# Design review: a minibinder against a CENP-V/GFA domain-containing protein

Target, a CENP-V/GFA domain-containing protein from Pseudomonadota: MTTYPGSCHCGAIKIAYTTDKAPEAMRVGRCACSFCRRHGARTSGDPAGSVEFRAEPGSLSRYRFGLGITDYLLCAKCGTYVGAVMPDDNGQESGQLGIVNVNSLDIRDTFDPAPPLHVYDGEDEARRRARRRKFWMKTTVIA

Starting minibinder, 63 residues: HYSPETLEMLWLLNDLYDEVEDMKDYYMEKQKEDPGNEKTKKIIKILKKILKIIDAIMIFLAS

Structure prediction before any mutation:
Amino acid sequence: MTTYPGSCHCGAIKIAYTTDKAPEAMRVGRCACSFCRRHGARTSGDPAGSVEFRAEPGSLSRYRFGLGITDYLLCAKCGTYVGAVMPDDNGQESGQLGIVNVNSLDIRDTFDPAPPLHVYDGEDEARRRARRRKFWMKTTVIA
Amino acid sequence: HYSPETLEMLWLLNDLYDEVEDMKDYYMEKQKEDPGNEKTKKIIKILKKILKIIDAIMIFLAS
């Protein structure tokens, strides 16, 4: 297991992405939804890995839209989109799945500038949760 | 806005992409175990080409 560090632009949110995959083996993609396209986001997850988002007090903004099951994590100070989390239905952090925006990792320049584009528009909640159980990873948010 | 038929095709292509990527990862691990195996190198190269074709189809349908 290797931990790949990152942060939002101002440093108020620290990122730790832990995986057995070397950077060239990481699965990185683009979601075609209008939020992700506006950010130019390239995202990664590893169901055998994990990610931690550690935010200074008051620096984490959580944005929801669509099905309302996803917290899109932004820095409230600098506006950087750092990752997304799907809290479990009872709100327990231990059951939380997420992904990281690799644009905020220190190794960001090693990734394909145009990774594959995936359309998830139109998924209902059950389909989206089932897909994320396969591909998203254990996520901890410390705010 | 996508028709229901286009959405289903895009979702099936997502699934296909994921399965081909799983195959590529399997052979990438085999490559680590036997780095000089030319058959494994060729399989990985073919799978990467297939992934690029699937991606191009998804981009076209999403446009």

The site was largely loop. The target's P116–E123 stretch met binder Y2, the L7–Y17 portion of helix 1, and D55, M58 and I59 of helix 2. Binder W11 and D18 reached the target's helical residues R127 and F135, respectively. Farther along helix 1, binder E21, D22 and D25 faced a basic patch formed by target K21 and R27.

Nothing was assayed: all structures and effects on binding are a model's predictions. Each mutant was built on, and compared with, the best design at that point, called the parent sequence.

## 1. L7A and E21D

In helix 1, binder L7 rested against target D121, and E21 formed a salt bridge with target R27. Carrying L7A and E21D, the binder was predicted to interact far more weakly than the parent sequence, and neither replacement was kept.

D21 preserved the salt bridge, but A7 scarcely reached D121, and binder M58 lost contact with target H118. Reduced packing or a poorer fit of the shorter acid could have been responsible.

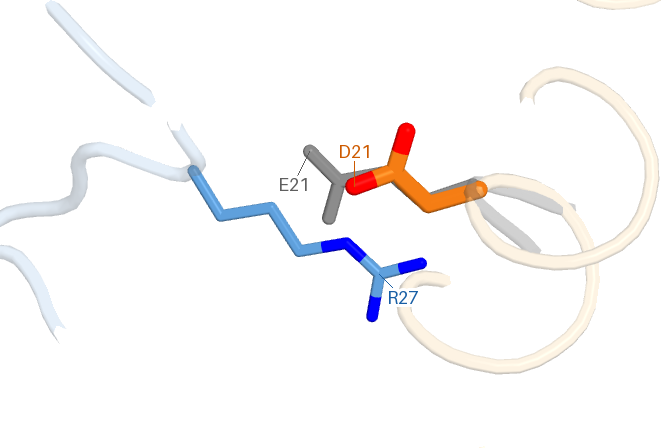
E21D beside target R27, with the old side chain in gray, the new one in orange and target residues in blue. Throughout, dashed lines are the polar contacts of just the one model drawn; only those that persist from model to model count as bonds in the text.

## 2. N14L

Binder N14, in helix 1, hydrogen-bonded to target H118 and the backbone of V119. The N14L mutant underperformed the parent sequence in predicted binding and was set aside.

Leucine lay against target H118 and Y120, but its side chain cannot form hydrogen bonds. Binder Y17 and M58 lost H118, and W11 shifted its hydrogen bond from the backbone of target D121 to that of V119. The amide probably helped hold this loop in register.

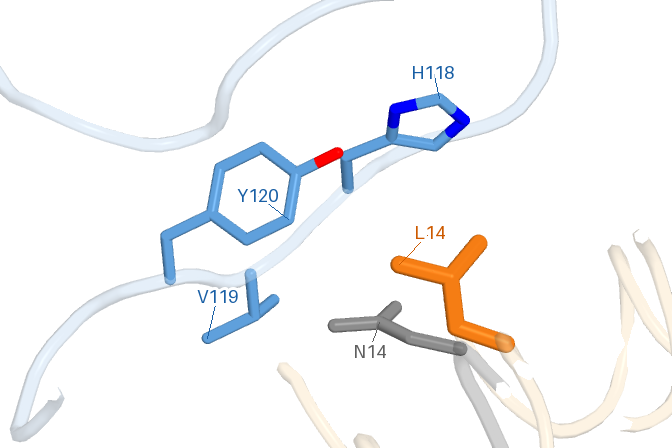
N14L with target H118, V119 and Y120.

## 3. L10W and N14H

Both helix 1 positions engaged target V119: L10 through packing, and N14 through a hydrogen bond alongside its bond to H118. Following L10W and N14H, computed binding was sharply reduced, so the parent sequence stood.

The mutant could not be placed reliably on the target, leaving no contacts to interpret. The larger rings may have crowded the loop, though neither can be blamed individually.

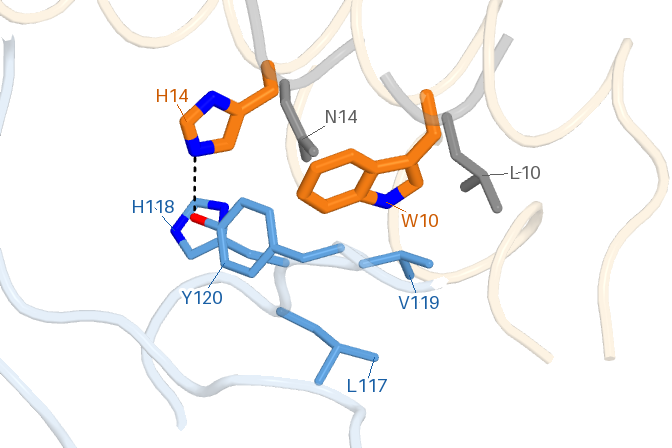
L10W and N14H with target residues L117 through Y120.

## 4. W11D and E21D

Binder W11, in helix 1, hydrogen-bonded to the backbone of target D121 and lay across G122, E123 and R127, while E21 paired with target R27. With W11D and E21D, predicted affinity was far down on the parent sequence, and both were dropped.

D11 exchanged the indole's broad contact for a salt bridge to R127, D21 still paired with R27, and binder L7 gained target G122. Placing an acid near target D121 and E123 may have been costly. However, E21D was also present in mutant 1 and could have contributed to both losses.

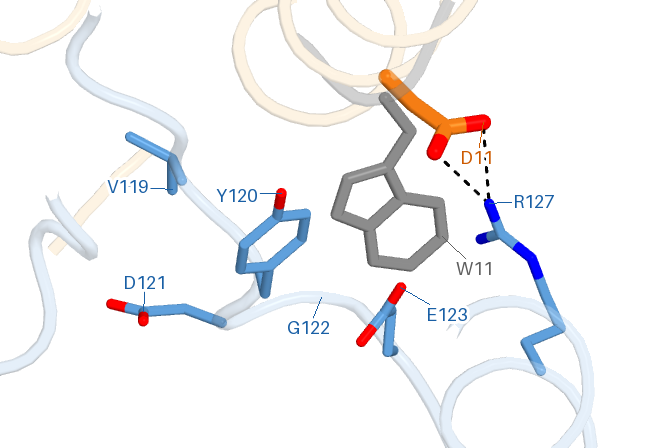
W11D with target V119 through E123 and R127.

## 5. Y2F and D18N

Binder Y2, in the N-terminal loop, touched target V119, and D18 in helix 1 sat against target F135. Against the parent sequence, Y2F and D18N were predicted to give a better binder. Both were carried forward.

The new residues kept the same partners, so the contacts alone do not explain the gain. Removing a hydroxyl beside valine, or a charge beside an aromatic ring, may have lowered the cost of shedding water.

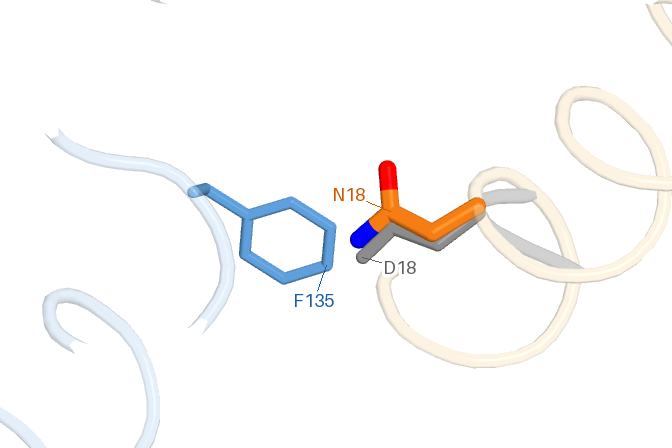
D18N beside target F135.

## 6. M58K

Binder M58, in helix 2, leaned on target H118. The binder with M58K was a comparable predicted hit to the parent sequence, which stayed in place.

Lysine hydrogen-bonded to target H118 and the backbone of L117. Meanwhile, binder F2 lost target V119, N14 lost its hydrogen bond to H118, and D25 lost its salt bridge to target K21. These gains and losses plausibly cancelled.

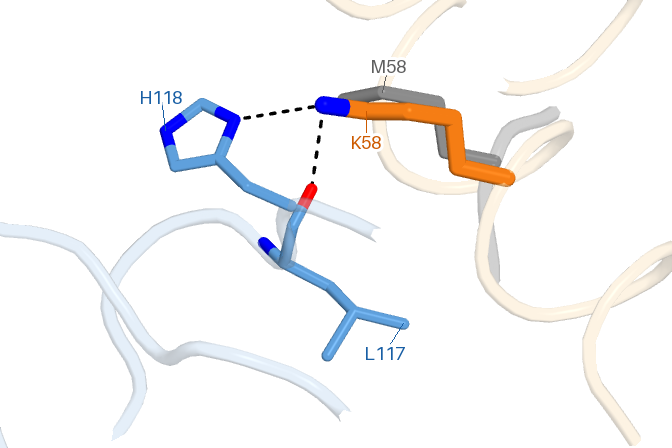
M58K with target L117 and H118.

## 7. D22Y

Binder D22, in helix 1, formed a salt bridge with target R27. Carrying D22Y, the binder had a far weaker modelled interaction than the parent sequence, and aspartate was retained.

No dependable bound structure emerged. Tyrosine removes the charge and adds considerable bulk, either of which might have disturbed the fit around R27.

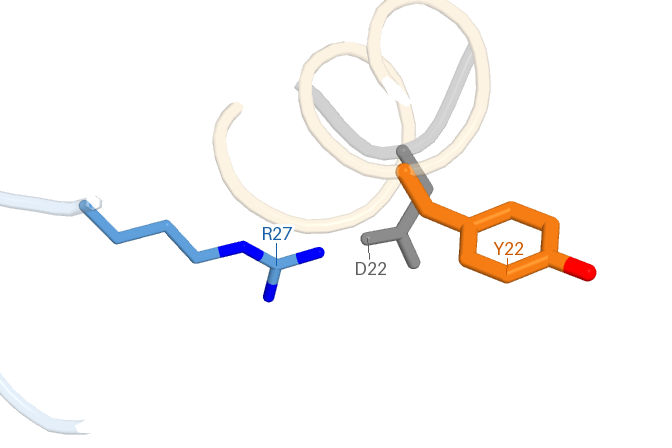
D22Y beside target R27.

## 8. N18R and E21H

On helix 1, binder N18 contacted target F135, and E21 was paired with target R27. The N18R and E21H mutant fell far short of the parent sequence in predicted binding and was discarded.

R18 kept F135 and hydrogen-bonded to target Y120, but brought its positive charge close to target R131. H21 touched R27 without a salt bridge, and binder D25 lost its bridge to R27 too. Repulsion and lost charge pairing were both possible causes.

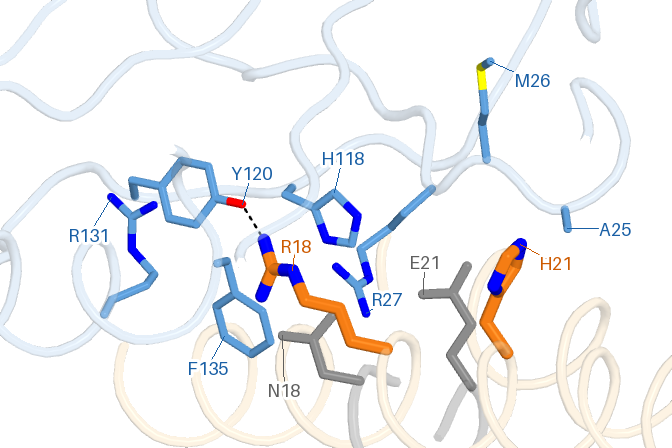
N18R and E21H with target residues including R27, Y120, R131 and F135.

## 9. E21F

Binder E21 lay along target R27 as well as pairing with its charge. Following E21F, predicted binding was enhanced, and this mutant became the parent sequence.

Phenylalanine stayed against R27, and binder N18 gained a hydrogen bond to that arginine, although the salt bridges to it from positions 21 and 25 were gone. An aromatic face can suit arginine through stacking or cation–π attraction, which may have operated here. The same bridges were lost in mutant 8, so their loss alone is unlikely to explain that result.

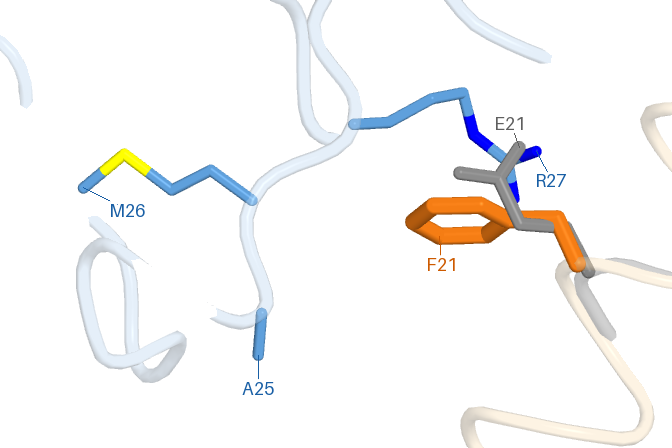
E21F with target A25, M26 and R27.

## 10. E19D and D25L

In helix 1, binder E19 had no persistent target partner, while D25 formed a salt bridge with target K21. With E19D and D25L, predicted affinity went up, and both entered the parent sequence.

D19 also lacked a lasting contact. L25 settled against target A25, and binder M28 now reached target E24 and A25. Nonpolar packing against this target helix was the likelier source of the gain, although D25L was not tested alone.

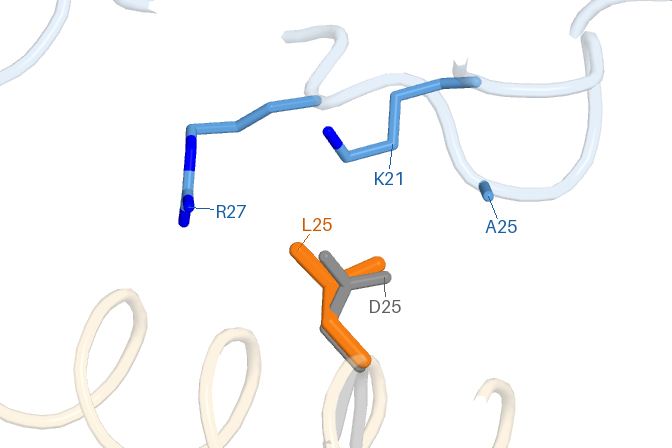
D25L with target K21, A25 and R27.

## 11. I59E

Binder I59, in helix 2, made a hydrophobic contact with target L117. Against the parent sequence, I59E was predicted to leave binding essentially unchanged, and it was not adopted.

Glutamate formed a salt bridge with target R30 instead, while binder D55 lost its hydrogen bond to the L117 backbone. The new charge pair apparently repaid only what was given up.

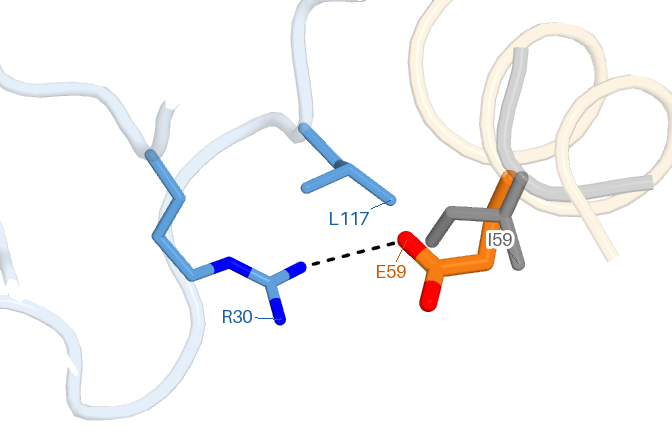
I59E with target R30 and L117.

## 12. F21L

In the parent sequence, binder F21 now lay against both M26 and R27 of the target. The binder with F21L was a weaker predicted hit, so phenylalanine stayed.

Leucine touched R27 but not M26. Hydrophobicity alone therefore seemed insufficient to match phenylalanine, whose reach or flat face probably mattered.

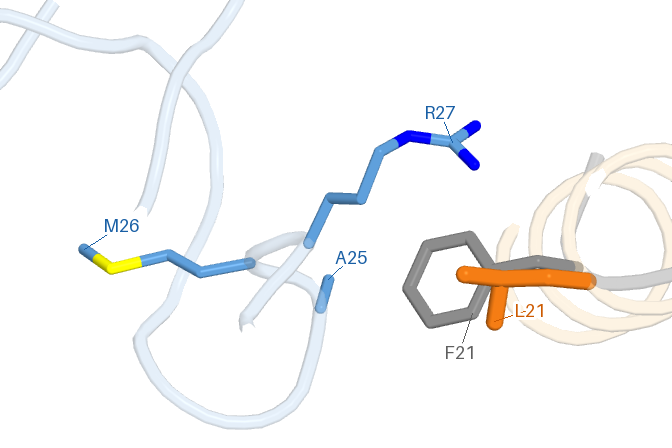
F21L with target A25, M26 and R27.

## 13. N18M

Binder N18 hydrogen-bonded to target R27 and rested on F135. Carrying N18M, the binder formed a weaker computed interaction than the parent sequence, and the replacement was dropped.

Methionine contacted target R27, H118 and F135, and binder D15 gained a salt bridge with target R127. However, the hydrogen bond to R27 disappeared, as did binder D55's bond to target L117 and M28's contact with target E24. The added contacts seemingly could not offset these losses.

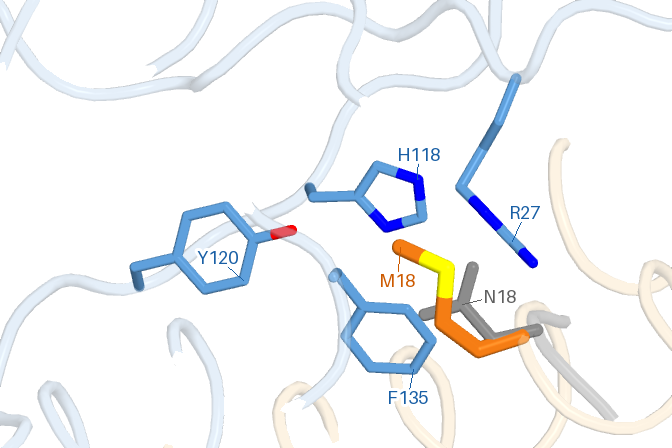
N18M with target R27, H118, Y120 and F135.

## 14. D55L

Binder D55, in helix 2, touched target P116 and hydrogen-bonded to the backbone of L117. The D55L mutant underperformed the parent sequence in modelled binding and was not kept.

Leucine retained the P116 contact but lost the hydrogen bond. This probably left a target backbone group without its polar partner, much as N14L had.

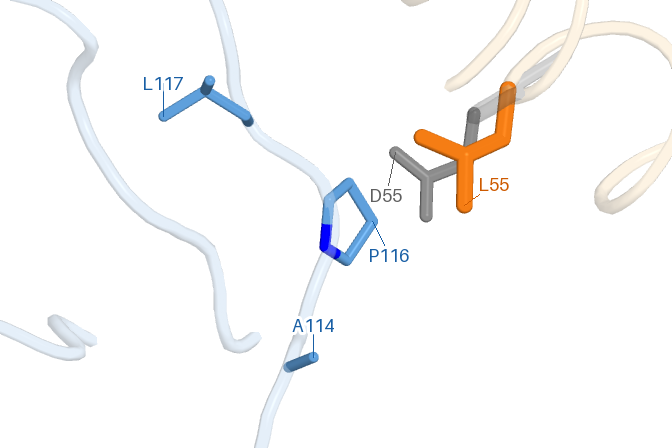
D55L with target A114, P116 and L117.

## 15. L10F and W11A

Binder L10 touched target V119, while W11 bonded to the target's D121 backbone and covered G122, E123 and R127. Following L10F and W11A, predicted binding was about the same, and the parent sequence was retained.

F10 kept V119, and A11 only grazed R127. Binder L7 gained target G122, E8 paired with R127, M58 moved from target H118 to L117, and F2 lost V119. Tryptophan was thus dispensable in this setting, perhaps because F10 or the new contacts compensated. Loss of the indole may therefore not have been the whole explanation for mutant 4.

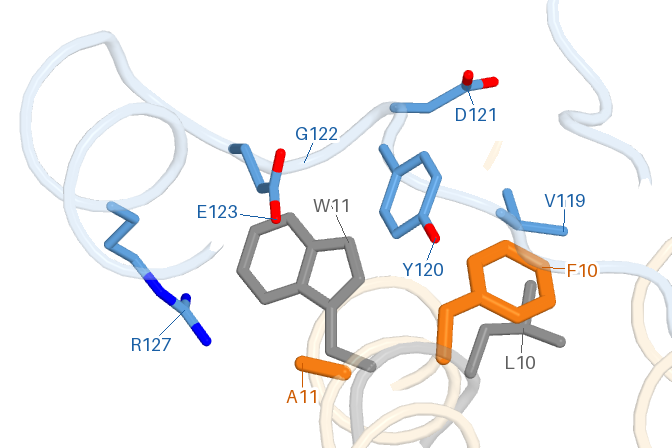
L10F and W11A with target V119 through E123 and R127.

## 16. K24R

Binder K24, in helix 1, made only glancing contact with target E24. With K24R, predicted affinity was flat relative to the parent sequence, and lysine stayed.

Arginine added a hydrogen bond to the E24 backbone. At the rim of an interface, such a bond may be worth little more than the bonds to water it replaces.

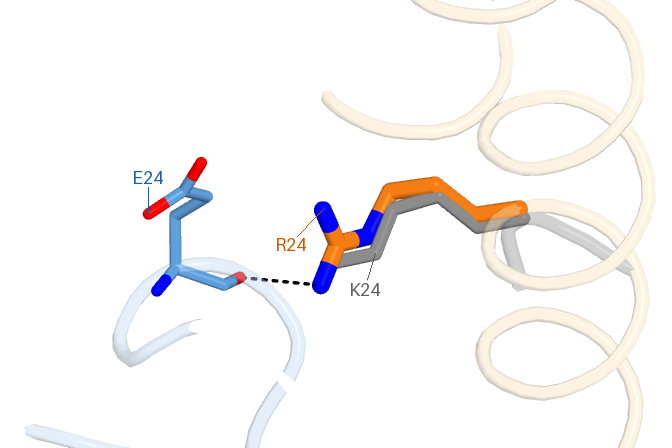
K24R beside target E24.

## 17. D19S

Binder D19, in helix 1, had no sustained contact with the target. Against the parent sequence, D19S was predicted to give an equivalent binder and was not carried forward.

Serine found no steady partner either, consistent with a position that contributed little directly to the interface.

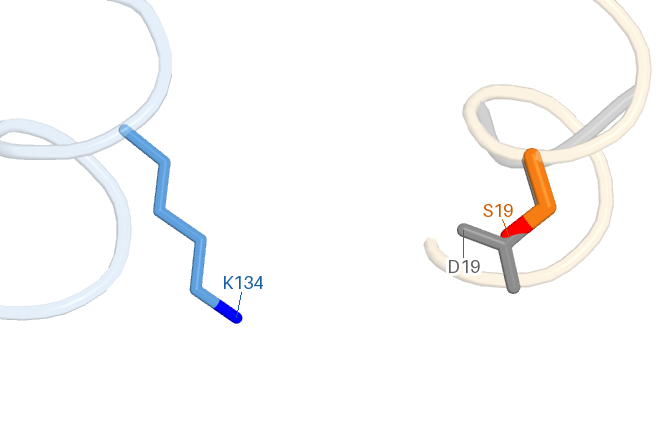
D19S with target K134.

## 18. M58I

Binder M58 lay against target H118 from helix 2. The binder with M58I was a comparable hit in the predictions, leaving the parent sequence as it was.

Isoleucine contacted target L117 instead. Together with M58K, this suggested that the position could engage the loop in several roughly equivalent ways.

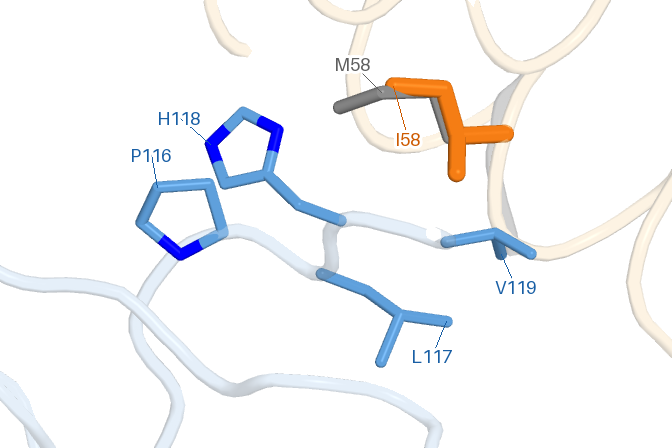
M58I with target P116 through V119.

## The final design and what the target wants

Mutant 10 was the best overall. It carried Y2F, D18N, E19D, E21F and D25L, and its predicted binding was far better than that of the starting design, with a confidently modelled interface.

Final sequence: HFSPETLEMLWLLNDLYNDVFDMKLYYMEKQKEDPGNEKTKKIIKILKKILKIIDAIMIFLAS

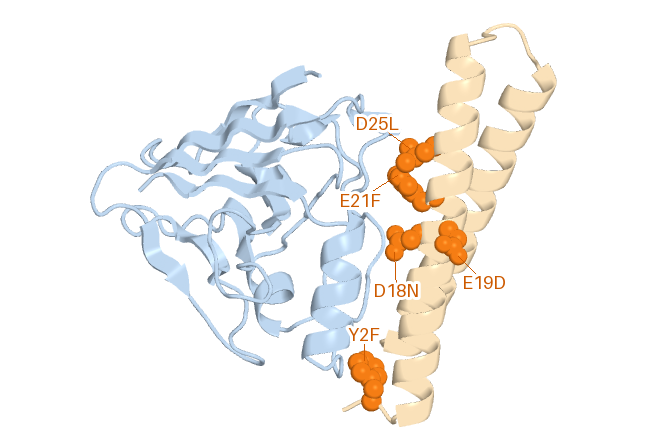
The final complex, with the target in pale blue, the binder in pale orange and side chains that differ from the start as orange spheres.

Along the target's P116–E123 loop, the predictions favor polar side chains that pair with the backbone, notably binder N14 and D55. Leucine at either position weakened predicted binding. Binder F2, L7, L10, W11, Y17, M58 and I59 supply the surrounding packing. Positions 58 and 59 tolerated the charged residues tried, and W11 could give way to alanine when accompanied by L10F.

Around target R27, the predictions favor a neutral amide at binder position 18, phenylalanine at 21 and aspartate at 22. Beyond these, they appear to favor nonpolar L25 and M28 against the target helix at E24 and A25. Positions 19 and 24 offered no gain from the single replacements tried.

The models argue against tyrosine at 22, methionine at 18 and leucine in place of F21. Paired replacements, where blame remains unresolved, also caution against larger rings at 10 and 14 together, aspartate at 21 with either A7 or D11, and arginine at 18 with histidine at 21.